Trial-by-trial review of a nanobody against UPF0102 protein DCR49_06690

The target was UPF0102 protein DCR49_06690 from a Delongbacteria bacterium, and the sequence used may be one domain of it.

Target sequence: MVTSKTDNKKTGNMGEDIAAQFLEDKGFRIIQRNFRYSTFGEIDIIAKQNEYLVFIEVKTYKTEEFGEPFLLVNRKKQEKIRKLAQIFMLQKKITDIDCRFDVIGIKIGKGDLGNLINHIDNAF

Starting nanobody, with both chains numbered sequentially as shown: QVQLVESGGGLVQPGGSLRLSCAASGFTFSKYDMNWYRQVPGQGLEWVTSIIPQGLTLYADSVKGRFTVSRDNPKSTVSLQMNSLKPEDTGVYYCMAELDPDRDYKHWGQGTQVTVSS

Folding the sequences together gives this model.
């Protein structure tokens, strides 16, 4: 008997794929996606732009959602992302690069409508 | 050979404290992350906390603010101070080190029992 597994992560995966392609189109080099440490937390995208190592949080919204996408990252999540970034750099022995924390909001288009992408540099 | 030996478990009342210790040998202790996991009755293995070589600490949300992990690199020891203990903290606590990330091989201690009676 095969149990139908939910696709609750499907929208998030689509948004992350869209964000990764958007970043590559802008000249970023994707280094890693979904970096996690045990169950502490996860960084969605890690990329390099020029001399910056950029840690990116991706927020995905459906077309039907109210208002403007909320792109702020609460302080608890910011602290987790900063700790994860430190761990990533230590594991990869990266010591001489400036770091940046960005947010990308993706509002997924309906049908033939395009996606809406909002990229905030140095979001926190 | 790599050995990890936990100690300090016991029976404690809710709200009480315990300090666990893990003595490590057979590897260069100061180079590796040290981890605490627990096996809660009826549940799988749960990550509790980690401390990396440089002293950075990470905690599961369920224990943050109550547990404090520390390491003593000269003595090759990692410790876990557990305060404000709850019945749901009952379980076998394991010290773990992963020395070969390419092989995904984890070294585990024998575990130490922590029992918090309600």
């Amino acid at each position: 008997m095969v149990t139908s597994k939910t696709d609750n992560k499907k929208t998030g995966n689509m948004g992350e794929d869209i964000a990764a392609q958007f970043l590559e189109d802008k000249g970023f080099r994707i280094i890693q996606r979904n970096f996690r440490y045990s169950t502490f937390g996860e960084i969605d995208i890690i990329a390099k732009q020029n001399e910056y190592l950029v840690f990116i949080e991706v927020k995905t919204y459906k077309t039907e959602e109210f208002g403007e996408p909320f792109l702020l990252v609460n302080r608890k999540k910011q602290e987790k992302i900063r700790k994860l970034a430190q761990i990533f750099m230590l594991q990869k022995k990266i010591t001489d690069i400036d770091c940046r924390f960005d947010v990308i909001g993706i509002k997924i288009g309906k049908g033939d409508l395009g996606n809406l992408i909002n990229h905030i540099d140095n979001a926190f | 050979q790599v050995q990890l030996v936990e100690s300090g478990g016991g029976l404690v009342q809710p709200g009480g404290s315990l300090r666990l210790s893990c003595a490590a040998s057979g590897f260069t202790f100061s180079k590796y992350d040290m981890n605490w996991y627990r096996q809660v009755p009826g549940q799988g293995l749960e990550w509790v906390t980690s401390i990396i070589p440089q002293g950075l600490t990470l905690y599961a949300d369920s224990v943050k603010g109550r547990f404090t992990v520390s390491r003593d690199n000269p003595k090759s020891t990692v410790s876990l101070q557990m305060n404000s203990l709850k019945p749901e903290d009952t379980g076998v606590y394991y010290c773990m080190a992963e020395l070969d990330p390419d092989r995904d091989y984890k070294h585990w201690g024998q575990g130490t029992q922590v029992t918090v009676s309600s």

Every structure and every binding effect described here was computed by a model; none was measured at the bench.

Trial 1. D33L appeared, by prediction, to improve binding to the target, and it became the baseline. Residue 33 is in CDR1. The starting Asp33 formed a hydrogen bond with the target's Tyr37, whereas Leu33 lay against the target's Tyr37, Ile87 and Leu90. Nearby, the binder's Asn35 and Ser50 each gained a hydrogen bond to that same tyrosine, and Ile52 reached Leu90. Some contacts went the other way: Gln54 let go of Leu90, Leu56 of Ile87, and Asp61 of its salt bridge with Lys76. A likely reason for the gain is that a nonpolar side chain suits Ile87 and Leu90 better than a charged one.

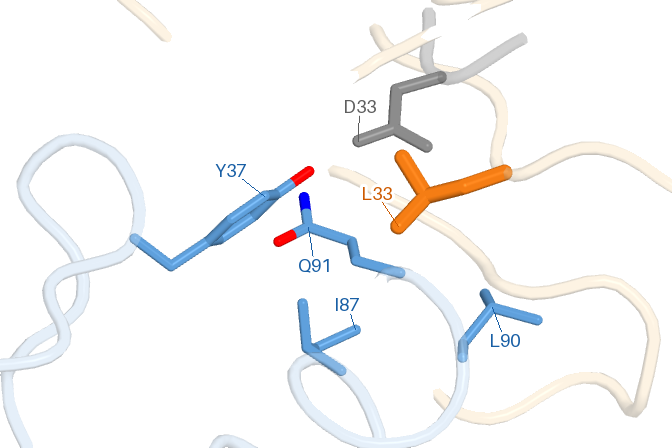
Close-up of D33L, with the old side chain in gray, the new one in orange and the target's Tyr37, Ile87, Leu90 and Gln91 in blue. In every panel, a dashed line is a polar contact in that particular model; the text counts only contacts that most of the models share.

Trial 2. If L33V + L56M + L58Y were engineered into this binder, the target was predicted to find it a far looser partner, so the baseline stood. Residues 56 and 58 are in CDR2. In the baseline, Leu56 rested on the target's Lys83 and Gln86, and Leu58 on Tyr37, Phe40 and Ile87. The model gave no reliable placement for the variant, so its new contacts can't be read. Tyrosine is larger than leucine and carries a polar hydroxyl, which may have fitted poorly at 58, but the three swaps were not separated.

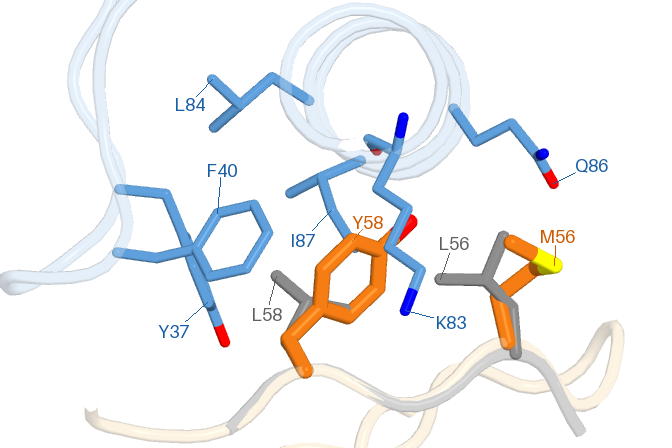
Close-up of L58Y and L56M, laid onto the earlier design's pose, near the target's Tyr37, Phe40, Lys83 and Ile87.

Trial 3. Note: Q54G + L56M + L58I was expected to strengthen the complex with the target, and all three swaps were carried forward. Residue 54, also in CDR2, had no lasting contact before or after. Met56 kept Lys83 and Gln86 and added Ile87. Ile58 kept Tyr37, Phe40 and Ile87 and added Lys83. The price was at Ser50, which lost its hydrogen bond and most of its contact with the target's Tyr37. The broader nonpolar contact at 56 and 58 probably outweighed that loss, though the trial can't say which swap mattered most.

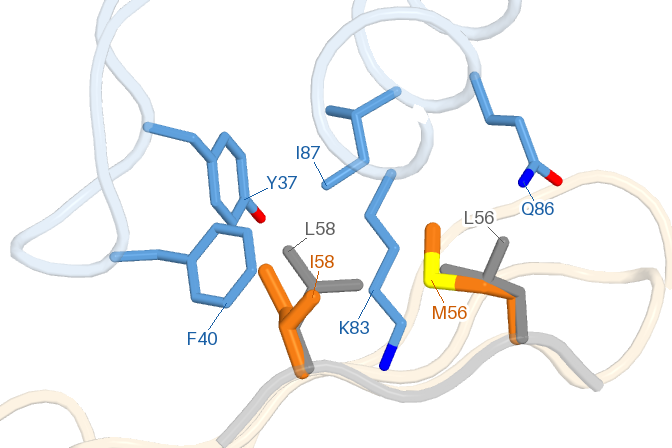
Close-up of L58I and L56M beside the target's Tyr37, Phe40, Lys83, Gln86 and Ile87.

Trial 4. Carrying T57A, the binder was, in relation to the baseline, predicted to be badly impaired in binding, and the swap was dropped. Thr57 sits in CDR2 between the two residues changed in trial 3, and its backbone formed a hydrogen bond with the target's Lys83. The variant had no dependable modelled pose. Alanine has a backbone too, so the lost side chain does not obviously explain the size of the drop. The contacts leave this result unexplained.

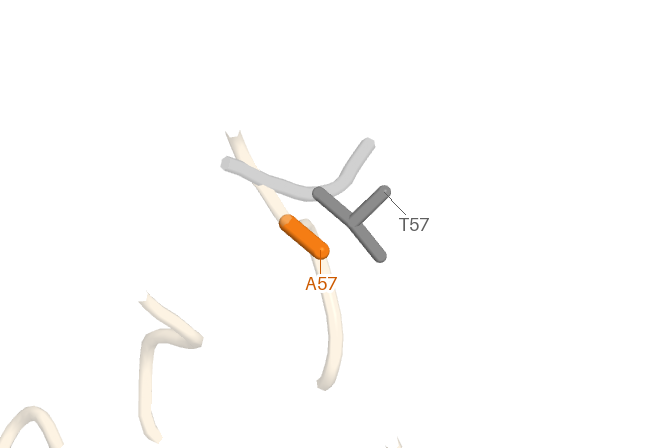
Close-up of T57A, with no target residue near enough to be drawn.

Trial 5. The binder was changed by N35I, and what followed for predicted binding was no net effect; the baseline was kept. Asn35, in CDR1, had a hydrogen bond to the target's Tyr37. Ile35 gave that up and only grazed the ring. Around it, the binder's Trp47 moved onto the same tyrosine, and Ser50 regained both its hydrogen bond and its packing there. These gains may have offset the lost bond, which would make the polar group at 35 useful but replaceable.

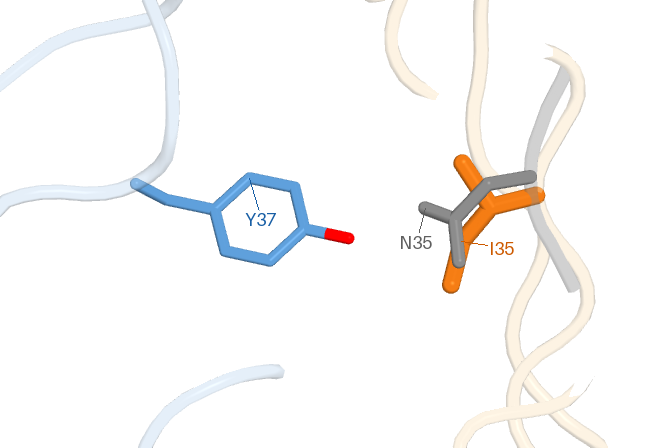
Close-up of N35I beside the target's Tyr37.

Trial 6. Of the two, the baseline and the L33I + N35L + I58W variant, the better predicted binder of the target was the baseline, by a wide margin. The variant put at risk Leu33's packing on the target's Tyr37, Ile87 and Leu90, Asn35's hydrogen bond to Tyr37, and Ile58's contacts with Tyr37, Phe40, Lys83 and Ile87. Its own pose was too uncertain to show what replaced them. Tryptophan is much bulkier than isoleucine and may not have fitted at 58, but the other two swaps could share the blame.

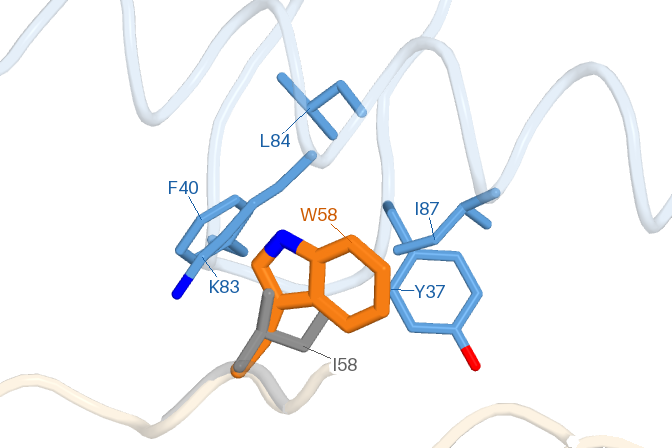
Close-up of I58W, laid onto the earlier design's pose, near the target's Tyr37, Phe40, Lys83 and Ile87.

Trial 7. S50T + E98D + Y105E appeared, by prediction, to improve binding to the target, and the set became the new baseline. Residue 50 is in CDR2, and 98 and 105 are in CDR3. Ser50 had only brushed the target's Tyr37, while Thr50 packed against it. Glu98 had lightly touched Gln91, a touch that Asp98 did not keep, and residue 105 had no steady contact in either form. The visible gain was therefore at 50, where threonine's extra methyl group probably helped, but the other two swaps can't be ruled out as contributors.

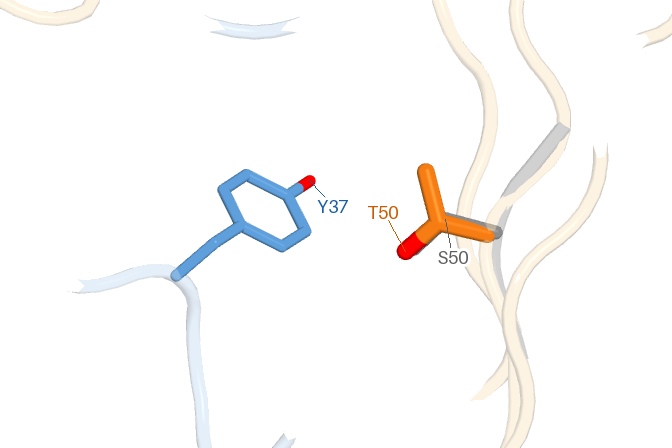
Close-up of S50T beside the target's Tyr37.

Trial 8. If L33P + T50V + D102T were engineered into this binder, the target was predicted to find it a much looser partner, and the baseline was retained. Pro33 still met the target's Leu90 but lost Tyr37, which Leu33 had also covered. Val50 held on to Tyr37. In CDR3, Asp102 had formed a salt bridge with the target's Lys92, and Thr102 made no steady contact. The binder's own Tyr37 also lost its hydrogen bond to the target's Ser38, while Trp47 gained the target's Tyr37. Threonine has no charge to pair with a lysine, so the lost salt bridge is a plausible part of the drop, though not an isolated one.

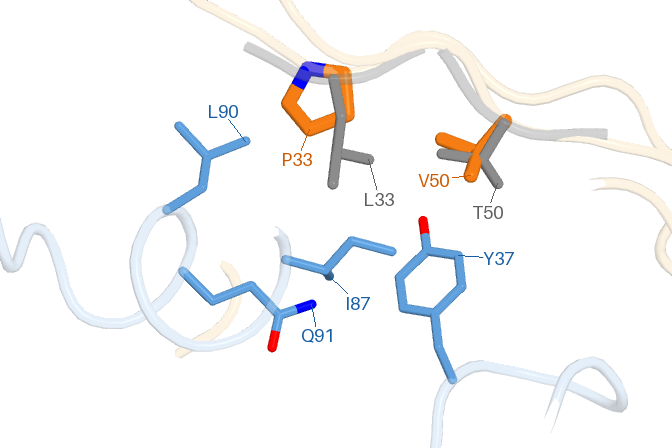
Close-up of L33P and T50V near the target's Tyr37, Ile87, Leu90 and Gln91.

Trial 9. Note: T50W was expected to weaken the complex with the target severely, and it was not kept. Thr50 packed on the target's Tyr37 in the baseline. With Trp50 the model could not settle on a credible pose, so there are no new contacts to compare. This swap was made alone, so the predicted loss belongs to it. The likeliest reason is size, since tryptophan is far larger than threonine.

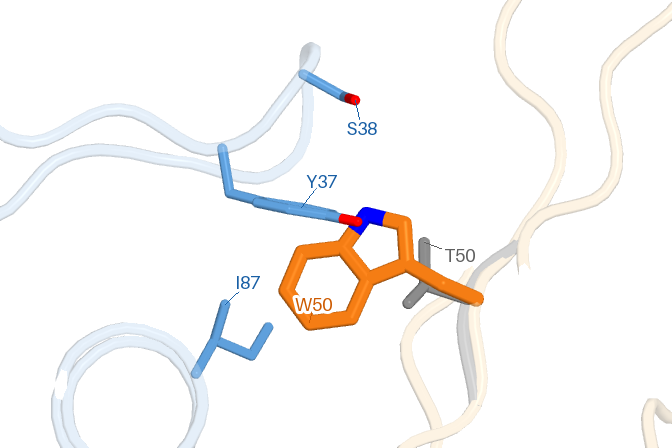
Close-up of T50W, laid onto the earlier design's pose, near the target's Tyr37, Ser38 and Ile87.

Trial 10. Carrying P53D, the binder was, in relation to the baseline, predicted to be heavily impaired in binding, and Pro53 stayed. This CDR2 proline lay against the target's Leu90, and Asp53 found no steady partner. The damage spread along the loop: Met56 lost Gln86, and Ile58 lost Ile87. A charged side chain is a poor match for a leucine, which probably accounts for at least the local loss.

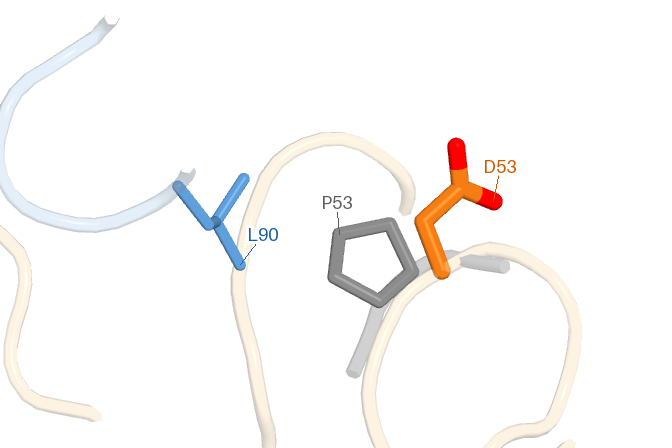
Close-up of P53D beside the target's Leu90.

Trial 11. The binder was changed by N35V + T57S + I58W, and what followed for predicted binding was a large impairment; the baseline stood. The residues replaced had supplied a hydrogen bond to the target's Tyr37 (Asn35), a backbone hydrogen bond to Lys83 (Thr57), and packing on Tyr37, Phe40, Lys83 and Ile87 (Ile58). No firm pose emerged for the variant. This was the second set containing Trp58 to fail, which fits the idea that the side chain is too bulky there, but neither set tested it alone.

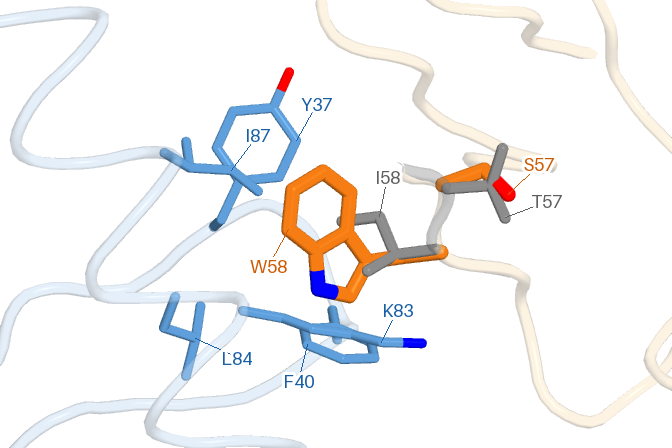
Close-up of I58W and T57S, laid onto the earlier design's pose, near the target's Tyr37, Phe40, Lys83 and Ile87.

Trial 12. Of the two, the baseline and the L33W + N35Y + T50W variant, the better predicted binder of the target was the baseline, and the gap was large. All three replaced residues had met the target's Tyr37, Leu33 and Thr50 by packing and Asn35 by a hydrogen bond; Leu33 also touched Leu90. The variant's pose could not be trusted. Three large aromatic side chains probably crowded the space around one tyrosine. T50W had already failed alone, so the shares of the other two stay open.

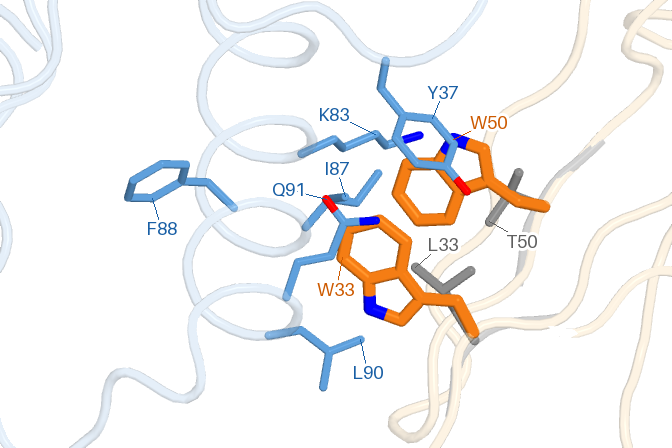
Close-up of L33W and T50W, laid onto the earlier design's pose, near the target's Tyr37, Ile87, Leu90 and Gln91.

Trial 13. L33D appeared, by prediction, to impair binding to the target greatly, and Leu33 was kept. The swap put back the aspartate of the starting design, now among the other accumulated changes. Leu33 had been packing on the target's Tyr37 and Leu90, and no convincing pose was found with Asp33. Together with trial 1, this tested the same pair of residues in two backgrounds, and leucine was favored in both. A charge facing Leu90 is the probable drawback.

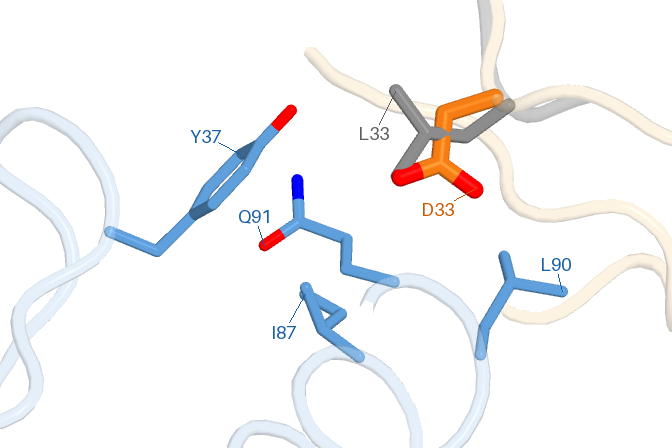
Close-up of L33D, laid onto the earlier design's pose, near the target's Tyr37, Ile87, Leu90 and Gln91.

Trial 14. If T50D + P101I + D102I were engineered into this binder, the target was predicted to find it a far looser partner, and none of the three was adopted. In the baseline, Thr50 packed on the target's Tyr37, while in CDR3 Pro101 packed on Gln91 and Asp102 paired with Lys92. The variant's contacts could not be read with any confidence. Isoleucine can't form a salt bridge, so losing the charge at 102 may have hurt, as it may have in trial 8, but again other swaps came with it.

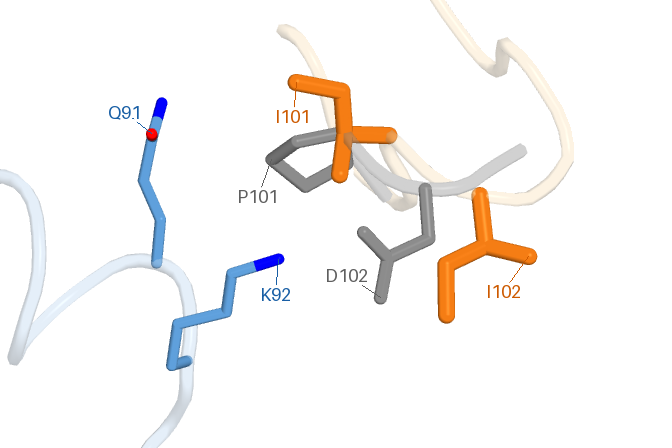
Close-up of P101I and D102I, laid onto the earlier design's pose, near the target's Gln91 and Lys92.

Trial 15. Note: N35Y was expected to weaken the complex with the target markedly, and Asn35 remained. Tyr35 lost the hydrogen bond to the target's Tyr37 and merely skimmed that residue and Gln91. Thr50 gained a hydrogen bond to Tyr37, but Leu33 lost its packing there, Pro53 came away from Leu90, and the binder's own Tyr37 lost its bond to Ser38. Tyrosine's bulk probably pushed the neighbors out of place; the smaller isoleucine of trial 5 had been tolerated.

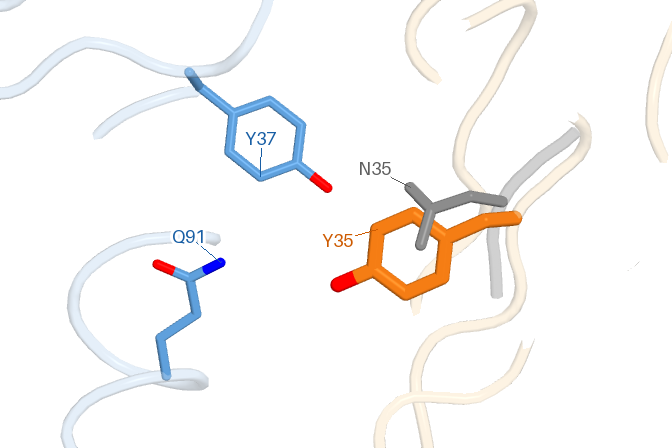
Close-up of N35Y beside the target's Tyr37 and Gln91.

Trial 16. Carrying K31L, the binder was, in relation to the baseline, predicted to be strongly impaired in binding, and the swap was rejected. Lys31, in CDR1, had made only slight contact with the target's Leu90, and the variant had no pose worth interpreting. A leucine might have been expected to suit a leucine, so the contacts do not explain the loss.

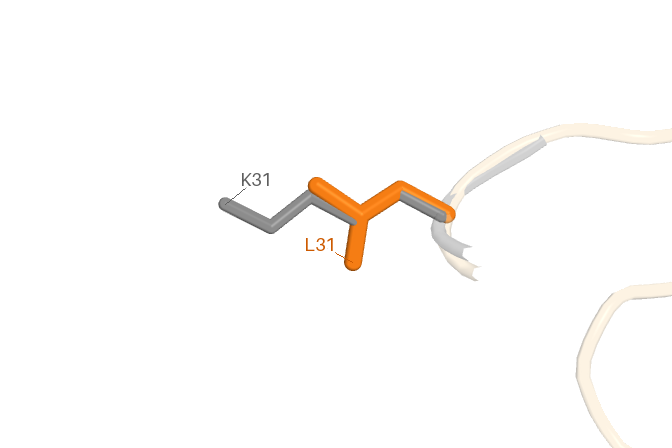
Close-up of K31L, laid onto the earlier design's pose, with no target residue near enough to be drawn.

The overall best was the design from trial 7, predicted to bind far better than the starting nanobody. It carried D33L + S50T + Q54G + L56M + L58I + E98D + Y105E.

Final design: QVQLVESGGGLVQPGGSLRLSCAASGFTFSKYLMNWYRQVPGQGLEWVTTIIPGGMTIYADSVKGRFTVSRDNPKSTVSLQMNSLKPEDTGVYYCMADLDPDRDEKHWGQGTQVTVSS

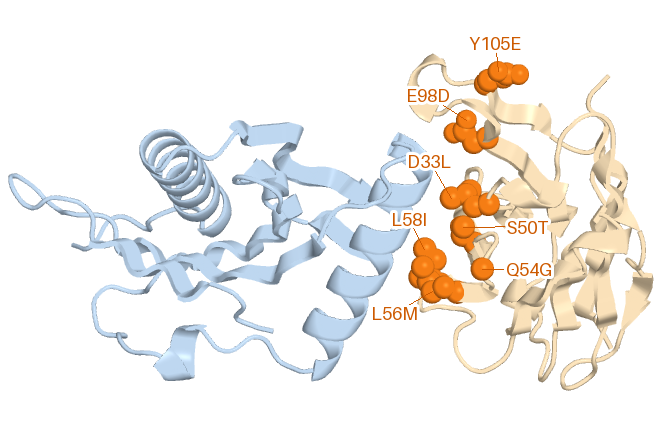
The whole final complex, with the target in pale blue, the binder in pale orange and the side chains that differ from the start as orange spheres.

What the predictions favor is a mostly nonpolar surface from CDR1 and CDR2, set against the target's Tyr37, Phe40, Ile87 and Leu90, with a few polar contacts around it. At 33 they favor leucine, and aspartate lost to it twice; valine, isoleucine, proline and tryptophan failed only in sets. Position 35 should stay modest in size: asparagine and isoleucine came out level, while tyrosine did badly. Position 50 wants something small such as threonine, and tryptophan is to be avoided.

Proline at 53 should be kept, not exchanged for aspartate. Methionine at 56 and isoleucine at 58 are reasonable choices, though they were only tested together, and methionine also appeared in a set that failed. Every set with tyrosine or tryptophan at 58 failed, so large aromatics there look risky but unproven. Thr57 and Lys31 are best left alone, even though their contacts do not show why. In CDR3, Pro101 against Gln91 and a negative charge at 102 facing Lys92 are worth keeping, with the caution that neither was tested alone.